# Side-chain preferences of a minibinder for an actinomycete acyl carrier protein

A serine flanked by aspartate and leucine is the landmark of this site, being the residue that bears the phosphopantetheine arm in acyl carrier proteins. Nearby, the target presents leucines bordered by acidic side chains, and an 87-residue minibinder meets this surface with its first and fourth helices.

Target sequence: MGKQVFNIDDLKRIILEGAGEPEGPGVEATTVDLEFQELGYDSLAVLETCTRIEREFGVSLDEEVLGQARTPRVLVDIVNRHLSIGESGMSEPGVHHG

Starting binder sequence: SELELYERLLERVYRLLARLLAANGVDFEEFRRDLEASEVGSEAELRAVKRRLAERYPMSEESQETLLALIDIYFEARGKIEELRRQ

Modelled complex:
Amino acid sequence: MGKQVFNIDDLKRIILEGAGEPEGPGVEATTVDLEFQELGYDSLAVLETCTRIEREFGVSLDEEVLGQARTPRVLVDIVNRHLSIGESGMSEPGVHHG
Amino acid sequence: SELELYERLLERVYRLLARLLAANGVDFEEFRRDLEASEVGSEAELRAVKRRLAERYPMSEESQETLLALIDIYFEARGKIEELRRQ
């Protein structure tokens, strides 16, 4: 409820919690366009991070994230897209009855 | 536990594979048998398995990137599970 936007600081926090310290430069505002493997994270770390994001932010990410979210910037955009859909697409307004 | 974590990740890999393969017209059971029959003890062997599976089960470039990532995760999780079960 209190967090409606996913940002780079959220990603940095979560990936550190799941995958630990990177061997490379890690996720920073200055590295958002580098691929995750260049930042020291393998595919397992990214999937684990996505699982944590889903749990914390109440979104459902699919296989798109593994193939298309090659950089922190793209992952953040994907998560925010799902946050927008999840919030706007929840619950029907009512039930008709004749 | 750590074993339960990797078991859940492997289950997720199978679910993601099933969706990806269905979207590309690839038979899930055929792919799964091929994947599970592969043995990977080195990075070079992993690259060879990935090349073989990508060639045998062609799909769009975008889907192939996802497939290769899922294969990576599969063998990492499988190896970790086997290691933890020996403890």

All structures and binding outcomes here are computed, with no measured affinity behind them. Each variant makes one substitution in the running best binder and is compared with it.

## 1. I73Q

Binder Ile73, in helix 4, rests against target Ser43, Leu44, Leu47 and Leu66. Glutamine here is expected to hurt and is not kept. The variant cannot be placed reliably on the target, perhaps because a long polar side chain fits poorly among leucines.

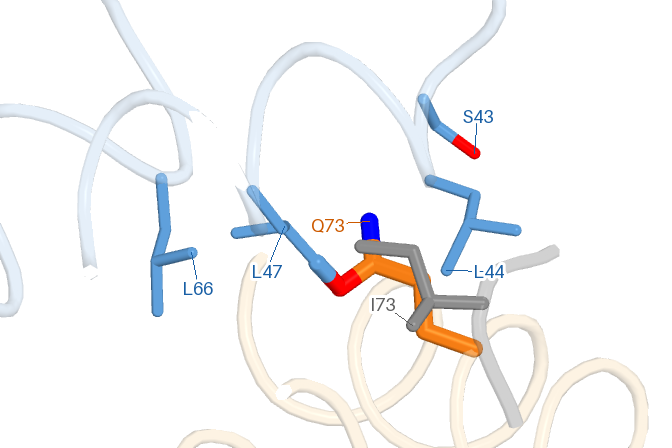
I73Q, with the old side chain in gray, the new one in orange and target Ser43, Leu44, Leu47 and Leu66 in blue. Only one of the repeated predictions is pictured each time, with dashes for its possible hydrogen bonds; some don't hold up in repeat predictions, and the text doesn't count them.

## 2. D72N

Binder Asp72, also in helix 4, has no stable contact with the target. Asparagine leaves the prediction about level, so the starting design stands. It grazes target Ser43, and added packing by binder Thr66, Ala69 and Glu76 brings no evident benefit.

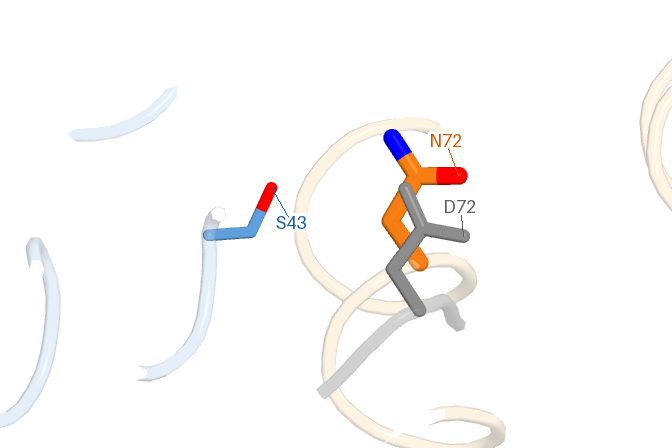
D72N beside target Ser43.

## 3. E76W

Further along helix 4, binder Glu76 touches target Leu44 and lies near the like-charged target Asp42. Tryptophan is expected to make little difference and is set aside. It retains the Leu44 contact, but the binder shifts, gaining contacts through helix 1 and losing others through helix 4. These changes may cancel.

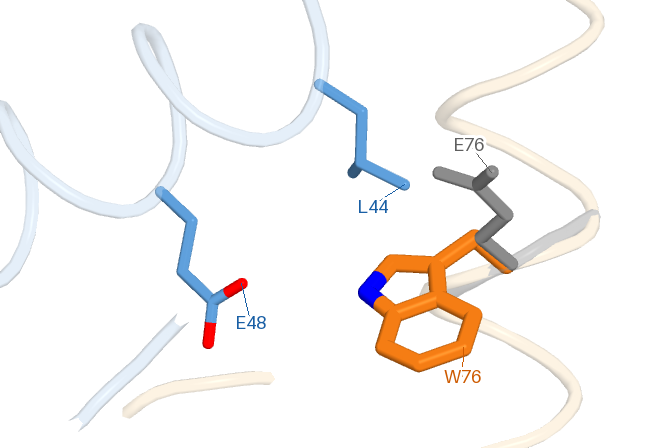
E76W near target Leu44 and Glu48, with the old binder laid onto the new pose.

## 4. L9R

In helix 1, binder Leu9 lies against target Leu47 and Glu48. Arginine comes out behind in the prediction and is dropped. No dependable pose emerges, which suggests that a possible pairing with Glu48 cannot replace nonpolar packing.

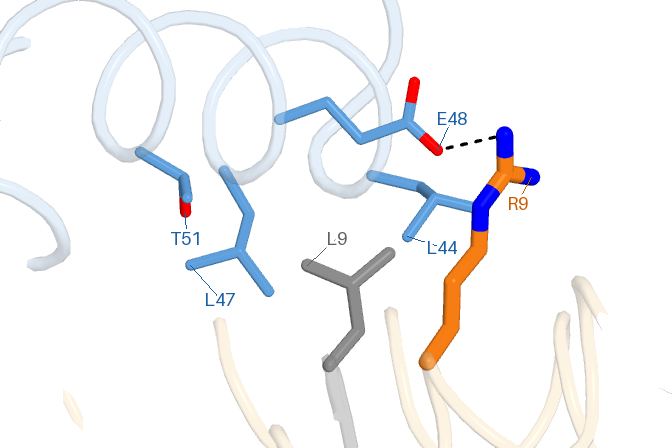
L9R among target Leu44, Leu47, Glu48 and Thr51.

## 5. D72Q

Glutamine replaces binder Asp72, which lacks a steady partner on the target. Predicted binding is essentially unchanged, and the starting design remains the running best. Like asparagine, glutamine only brushes target Ser43, with some packing gained elsewhere. Removing the charge seems insufficient by itself.

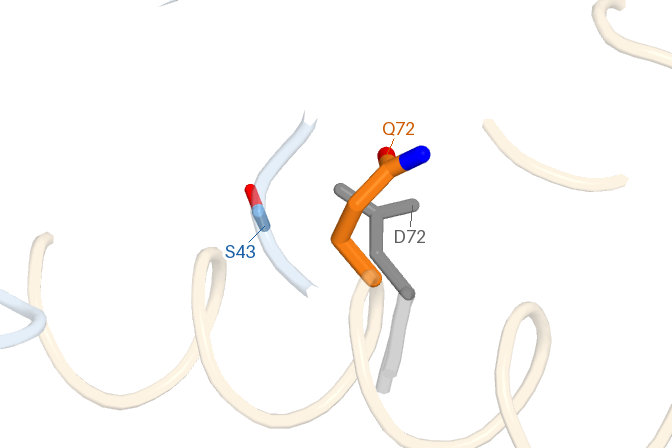
D72Q beside target Ser43.

## 6. L16M

Binder Leu16, in helix 1, contacts target Glu63. Methionine comes out ahead in the prediction, and L16M is carried forward. The new side chain keeps Glu63 and also reaches target Leu47, probably because it is longer, unbranched and flexible.

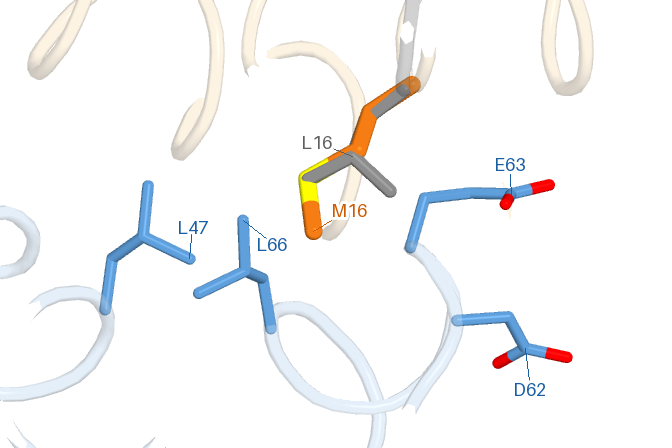
L16M with target Leu47, Asp62, Glu63 and Leu66.

## 7. T66S

Binder Thr66, in helix 4, also leans on target Glu63. Serine is expected neither to help nor to hurt, so threonine stays. Ser66 hydrogen-bonds to the backbone of target Glu64 and Gly67, while binder Leu20 and Ala69 gain packing. The exchange appears roughly even.

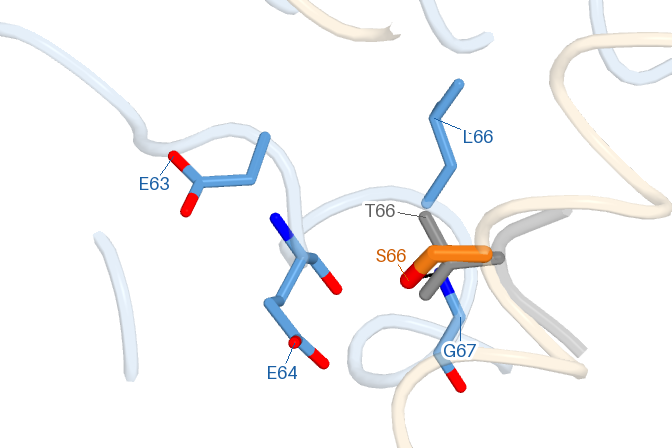
T66S with target Glu63, Glu64, Leu66 and Gly67.

## 8. M16F

Binder Met16 spans target Leu47 and Glu63. Replacing it with phenylalanine is expected to hurt, and methionine is retained. The ring meets target Asp62, Glu63 and Leu66 but loses Leu47. Of the residues tried here, only methionine reaches Leu47, which may explain its advantage.

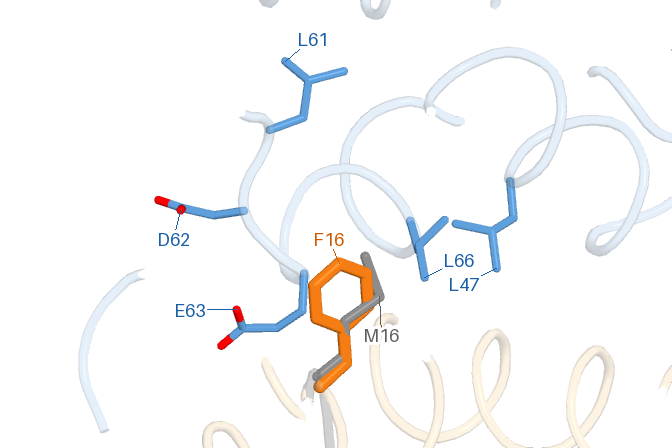
M16F with target Leu47, Asp62, Glu63 and Leu66.

## 9. I73A

Alanine replaces binder Ile73, which touches target Ser43, Leu44, Leu47 and Leu66. The variant comes out far ahead in the prediction, making L16M+I73A the running best. Ala73 touches only Ser43, yet relative to the previous running best, binder Leu5 and Leu9 gain contact with target Glu48, and binder Tyr6 with Leu44. A smaller side chain plausibly lets helix 1 settle against the target.

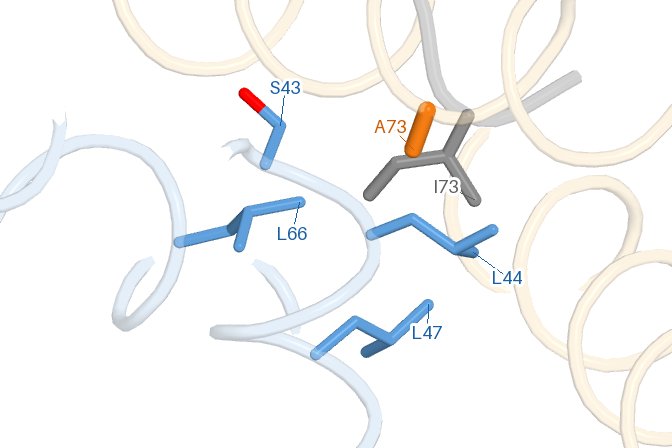
I73A facing target Ser43, Leu44, Leu47 and Leu66.

## 10. L9Y

Binder Leu9 now sits against target Leu44, Leu47 and Glu48. Tyrosine is expected to hurt badly and is discarded. It loses Leu47, binder Leu5 leaves Glu48, and binder Arg12 gives up its hydrogen bond to the backbone of target Leu61. The ring may be too bulky for helix 1 to seat properly.

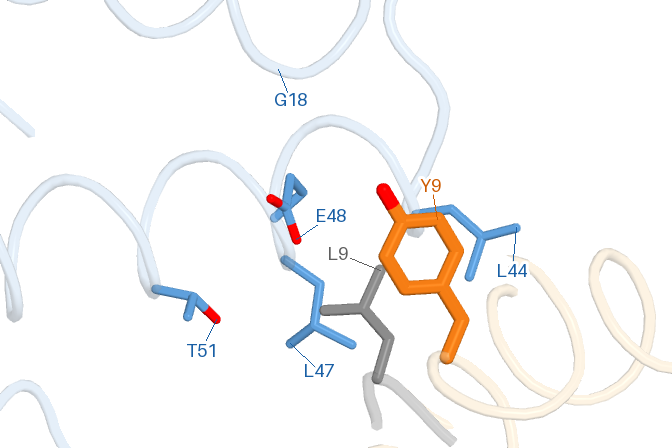
L9Y among target Leu44, Leu47, Glu48 and Thr51.

## 11. R12Y

Binder Arg12, in helix 1, lies along target Leu47, forms a salt bridge with Glu54, and hydrogen-bonds to Thr51 and the Leu61 backbone. With tyrosine, the design falls far behind in the prediction, so arginine stays. No trustworthy pose is found, presumably because a rigid, neutral ring cannot reproduce this polar network.

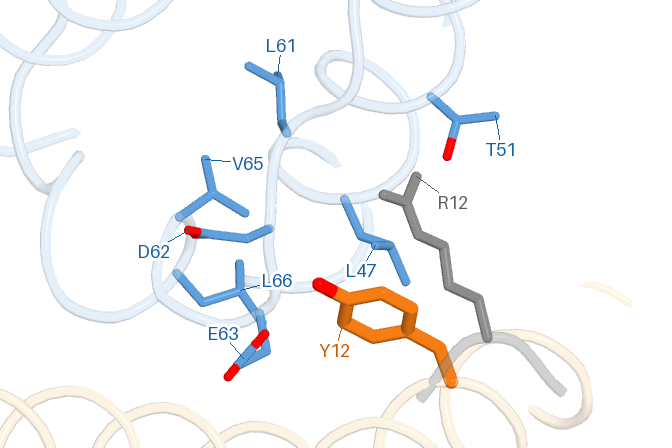
R12Y near target Leu47, Thr51, Leu61 and Glu63.

## 12. L9A

This substitution shortens binder Leu9, the partner of target Leu44, Leu47 and Glu48. Alanine comes out far behind in the prediction and is not adopted. It reaches only Leu44, and binder Arg12 loses its bond to target Leu61 while gaining packing against Thr51. With arginine and tyrosine also disfavored, the position seems to need leucine's size and nonpolar shape.

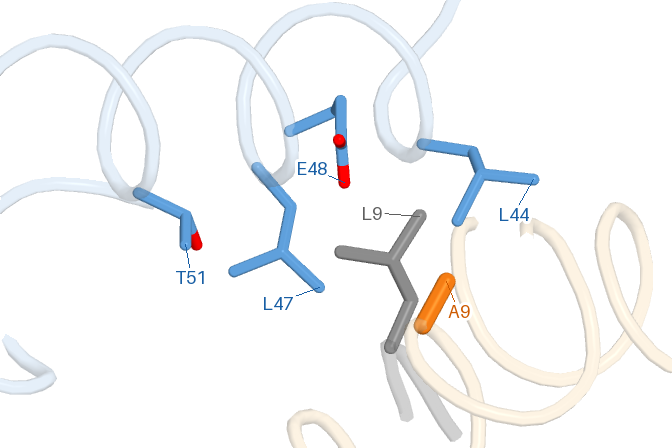
L9A among target Leu44, Leu47, Glu48 and Thr51.

## 13. T66K

In the running best, binder Thr66 contacts target Glu63 and Glu64. Lysine is expected to hurt greatly, and threonine remains. Despite the nearby acids, Lys66 finds no lasting partner. The binder shifts toward target Glu48 and Arg52 and loses packing against target Leu44 and Leu66. Since serine is tolerated, length is a likely cause.

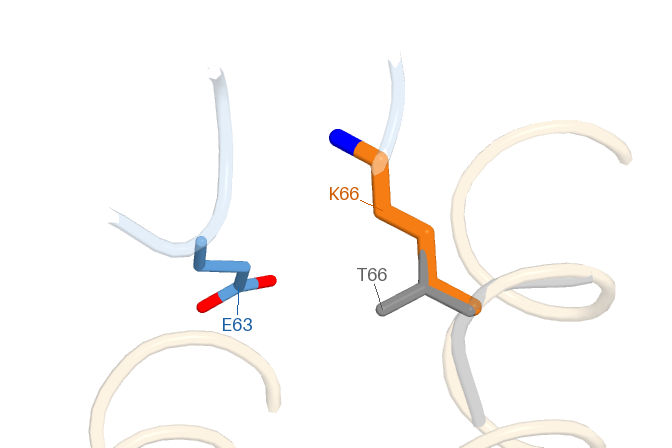
T66K near target Glu63, with the old binder laid onto the new pose.

## 14. R12S

Serine takes the place of binder Arg12, which engages target Leu47, Thr51, Glu54 and Leu61. The prediction puts this variant far behind, leaving the running best intact. Ser12 scarcely reaches Leu47 and appears too short for the polar partners. A salt bridge gained between binder Glu65 and target Arg70 does not compensate.

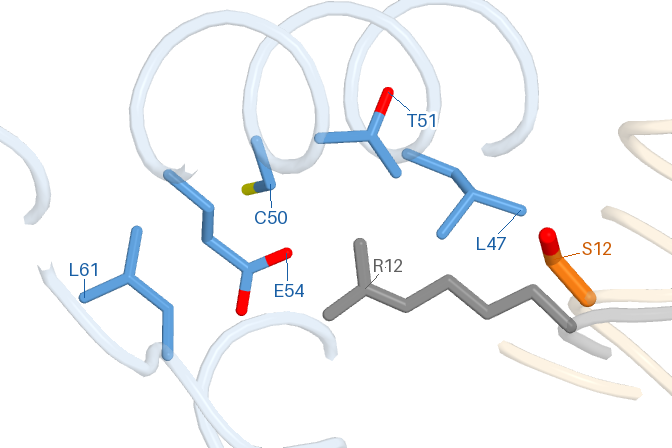
R12S with target Leu47, Thr51, Glu54 and Leu61.

## 15. R12L

Leucine replaces binder Arg12, with its packing against target Leu47 and its polar network. This is expected to hurt and is not carried forward. Leu12 keeps Leu47 but none of the polar bonds. Binder Glu65 again pairs with target Arg70, while binder Glu76 loses a hydrogen bond to the target's Ser43 backbone. The preserved packing may explain why leucine costs less than serine or tyrosine.

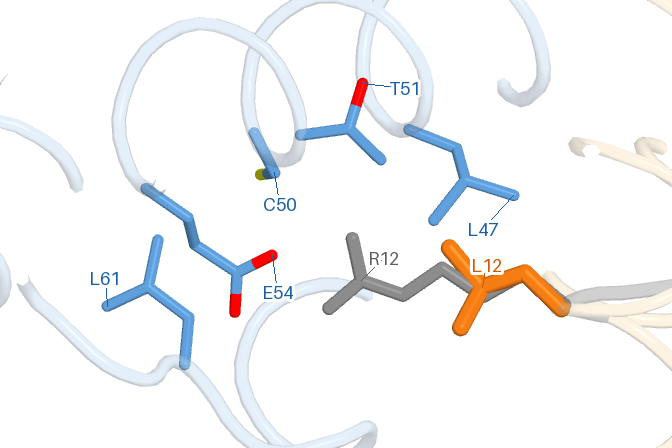
R12L with target Leu47, Thr51, Glu54 and Leu61.

## 16. D72A

Binder Asp72 now just grazes target Ser43. Alanine is expected to help, and D72A joins the running best. Its contact with Ser43 is equally marginal, so the interface does not explain the gain. Alanine may stabilize helix 4 more than aspartate, asparagine or glutamine does, although the two amides are assessed in an earlier design.

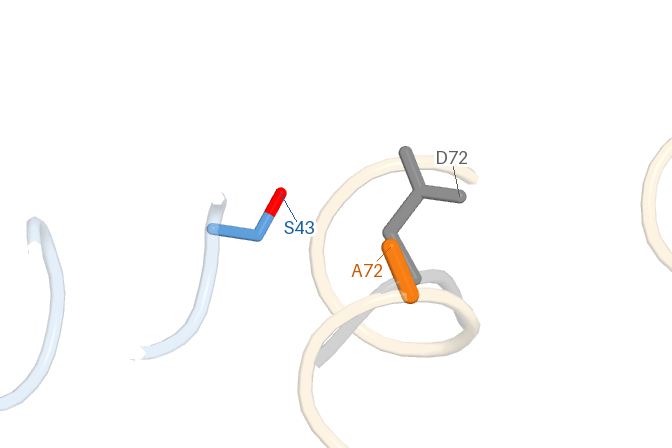
D72A beside target Ser43.

## 17. A73L

Binder Ala73 touches only target Ser43. Leucine comes out far behind in the prediction, and alanine is kept. Leu73 adds contacts with target Leu44 and Leu66, but binder Glu76 loses its packing against target Asp42 and its hydrogen bonds to the Ser43 and Leu44 backbone. As with isoleucine and glutamine, bulk here probably obstructs a close fit.

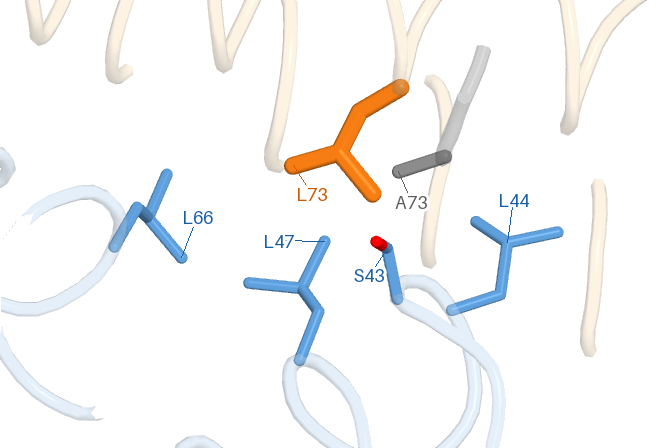
A73L facing target Ser43, Leu44, Leu47 and Leu66.

## The resulting design and the target's preferences

The best design overall is L16M+D72A+I73A, which comes out far ahead of the start in the prediction and has a confidently modelled interface.

Final binder sequence: SELELYERLLERVYRMLARLLAANGVDFEEFRRDLEASEVGSEAELRAVKRRLAERYPMSEESQETLLALIAAYFEARGKIEELRRQ

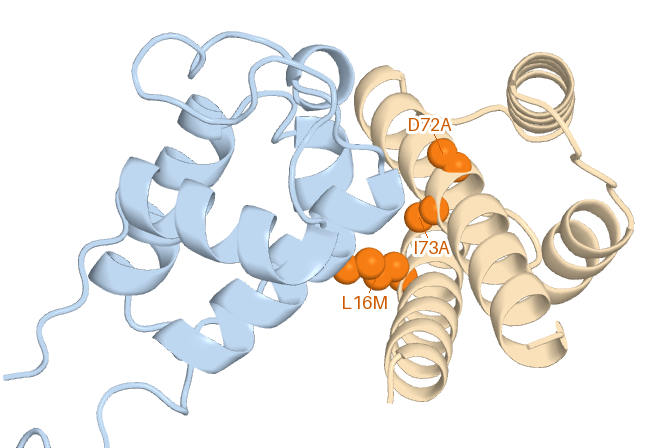
The whole final complex, with the target in pale blue, the binder in pale orange and side chains that differ from the start as orange spheres.

On binder helix 1, the predictions favor leucine at position 9 against target Leu44, Leu47 and Glu48, arginine at 12 to engage target Thr51, Glu54 and the Leu61 backbone, and flexible methionine at 16 to span target Leu47 and Glu63. Binder Tyr6 and Arg19 flank this group, meeting target Leu44 and Glu63 respectively, though neither is varied.

On helix 4, the predictions favor small side chains: alanine at 73 against target Ser43, alanine at the peripheral position 72, and threonine or serine at 66. In the final model, binder Ala69 and Leu70 cover target Leu66, and binder Glu76 hydrogen-bonds to the backbone of target Ser43 and Leu44.

The predictions argue against replacing Leu9 or Arg12, and against phenylalanine at 16, lysine at 66 or bulk at 73. Positive charge is favored where it finds specific partners, as Arg12 does, and nearby acidic residues alone are not enough.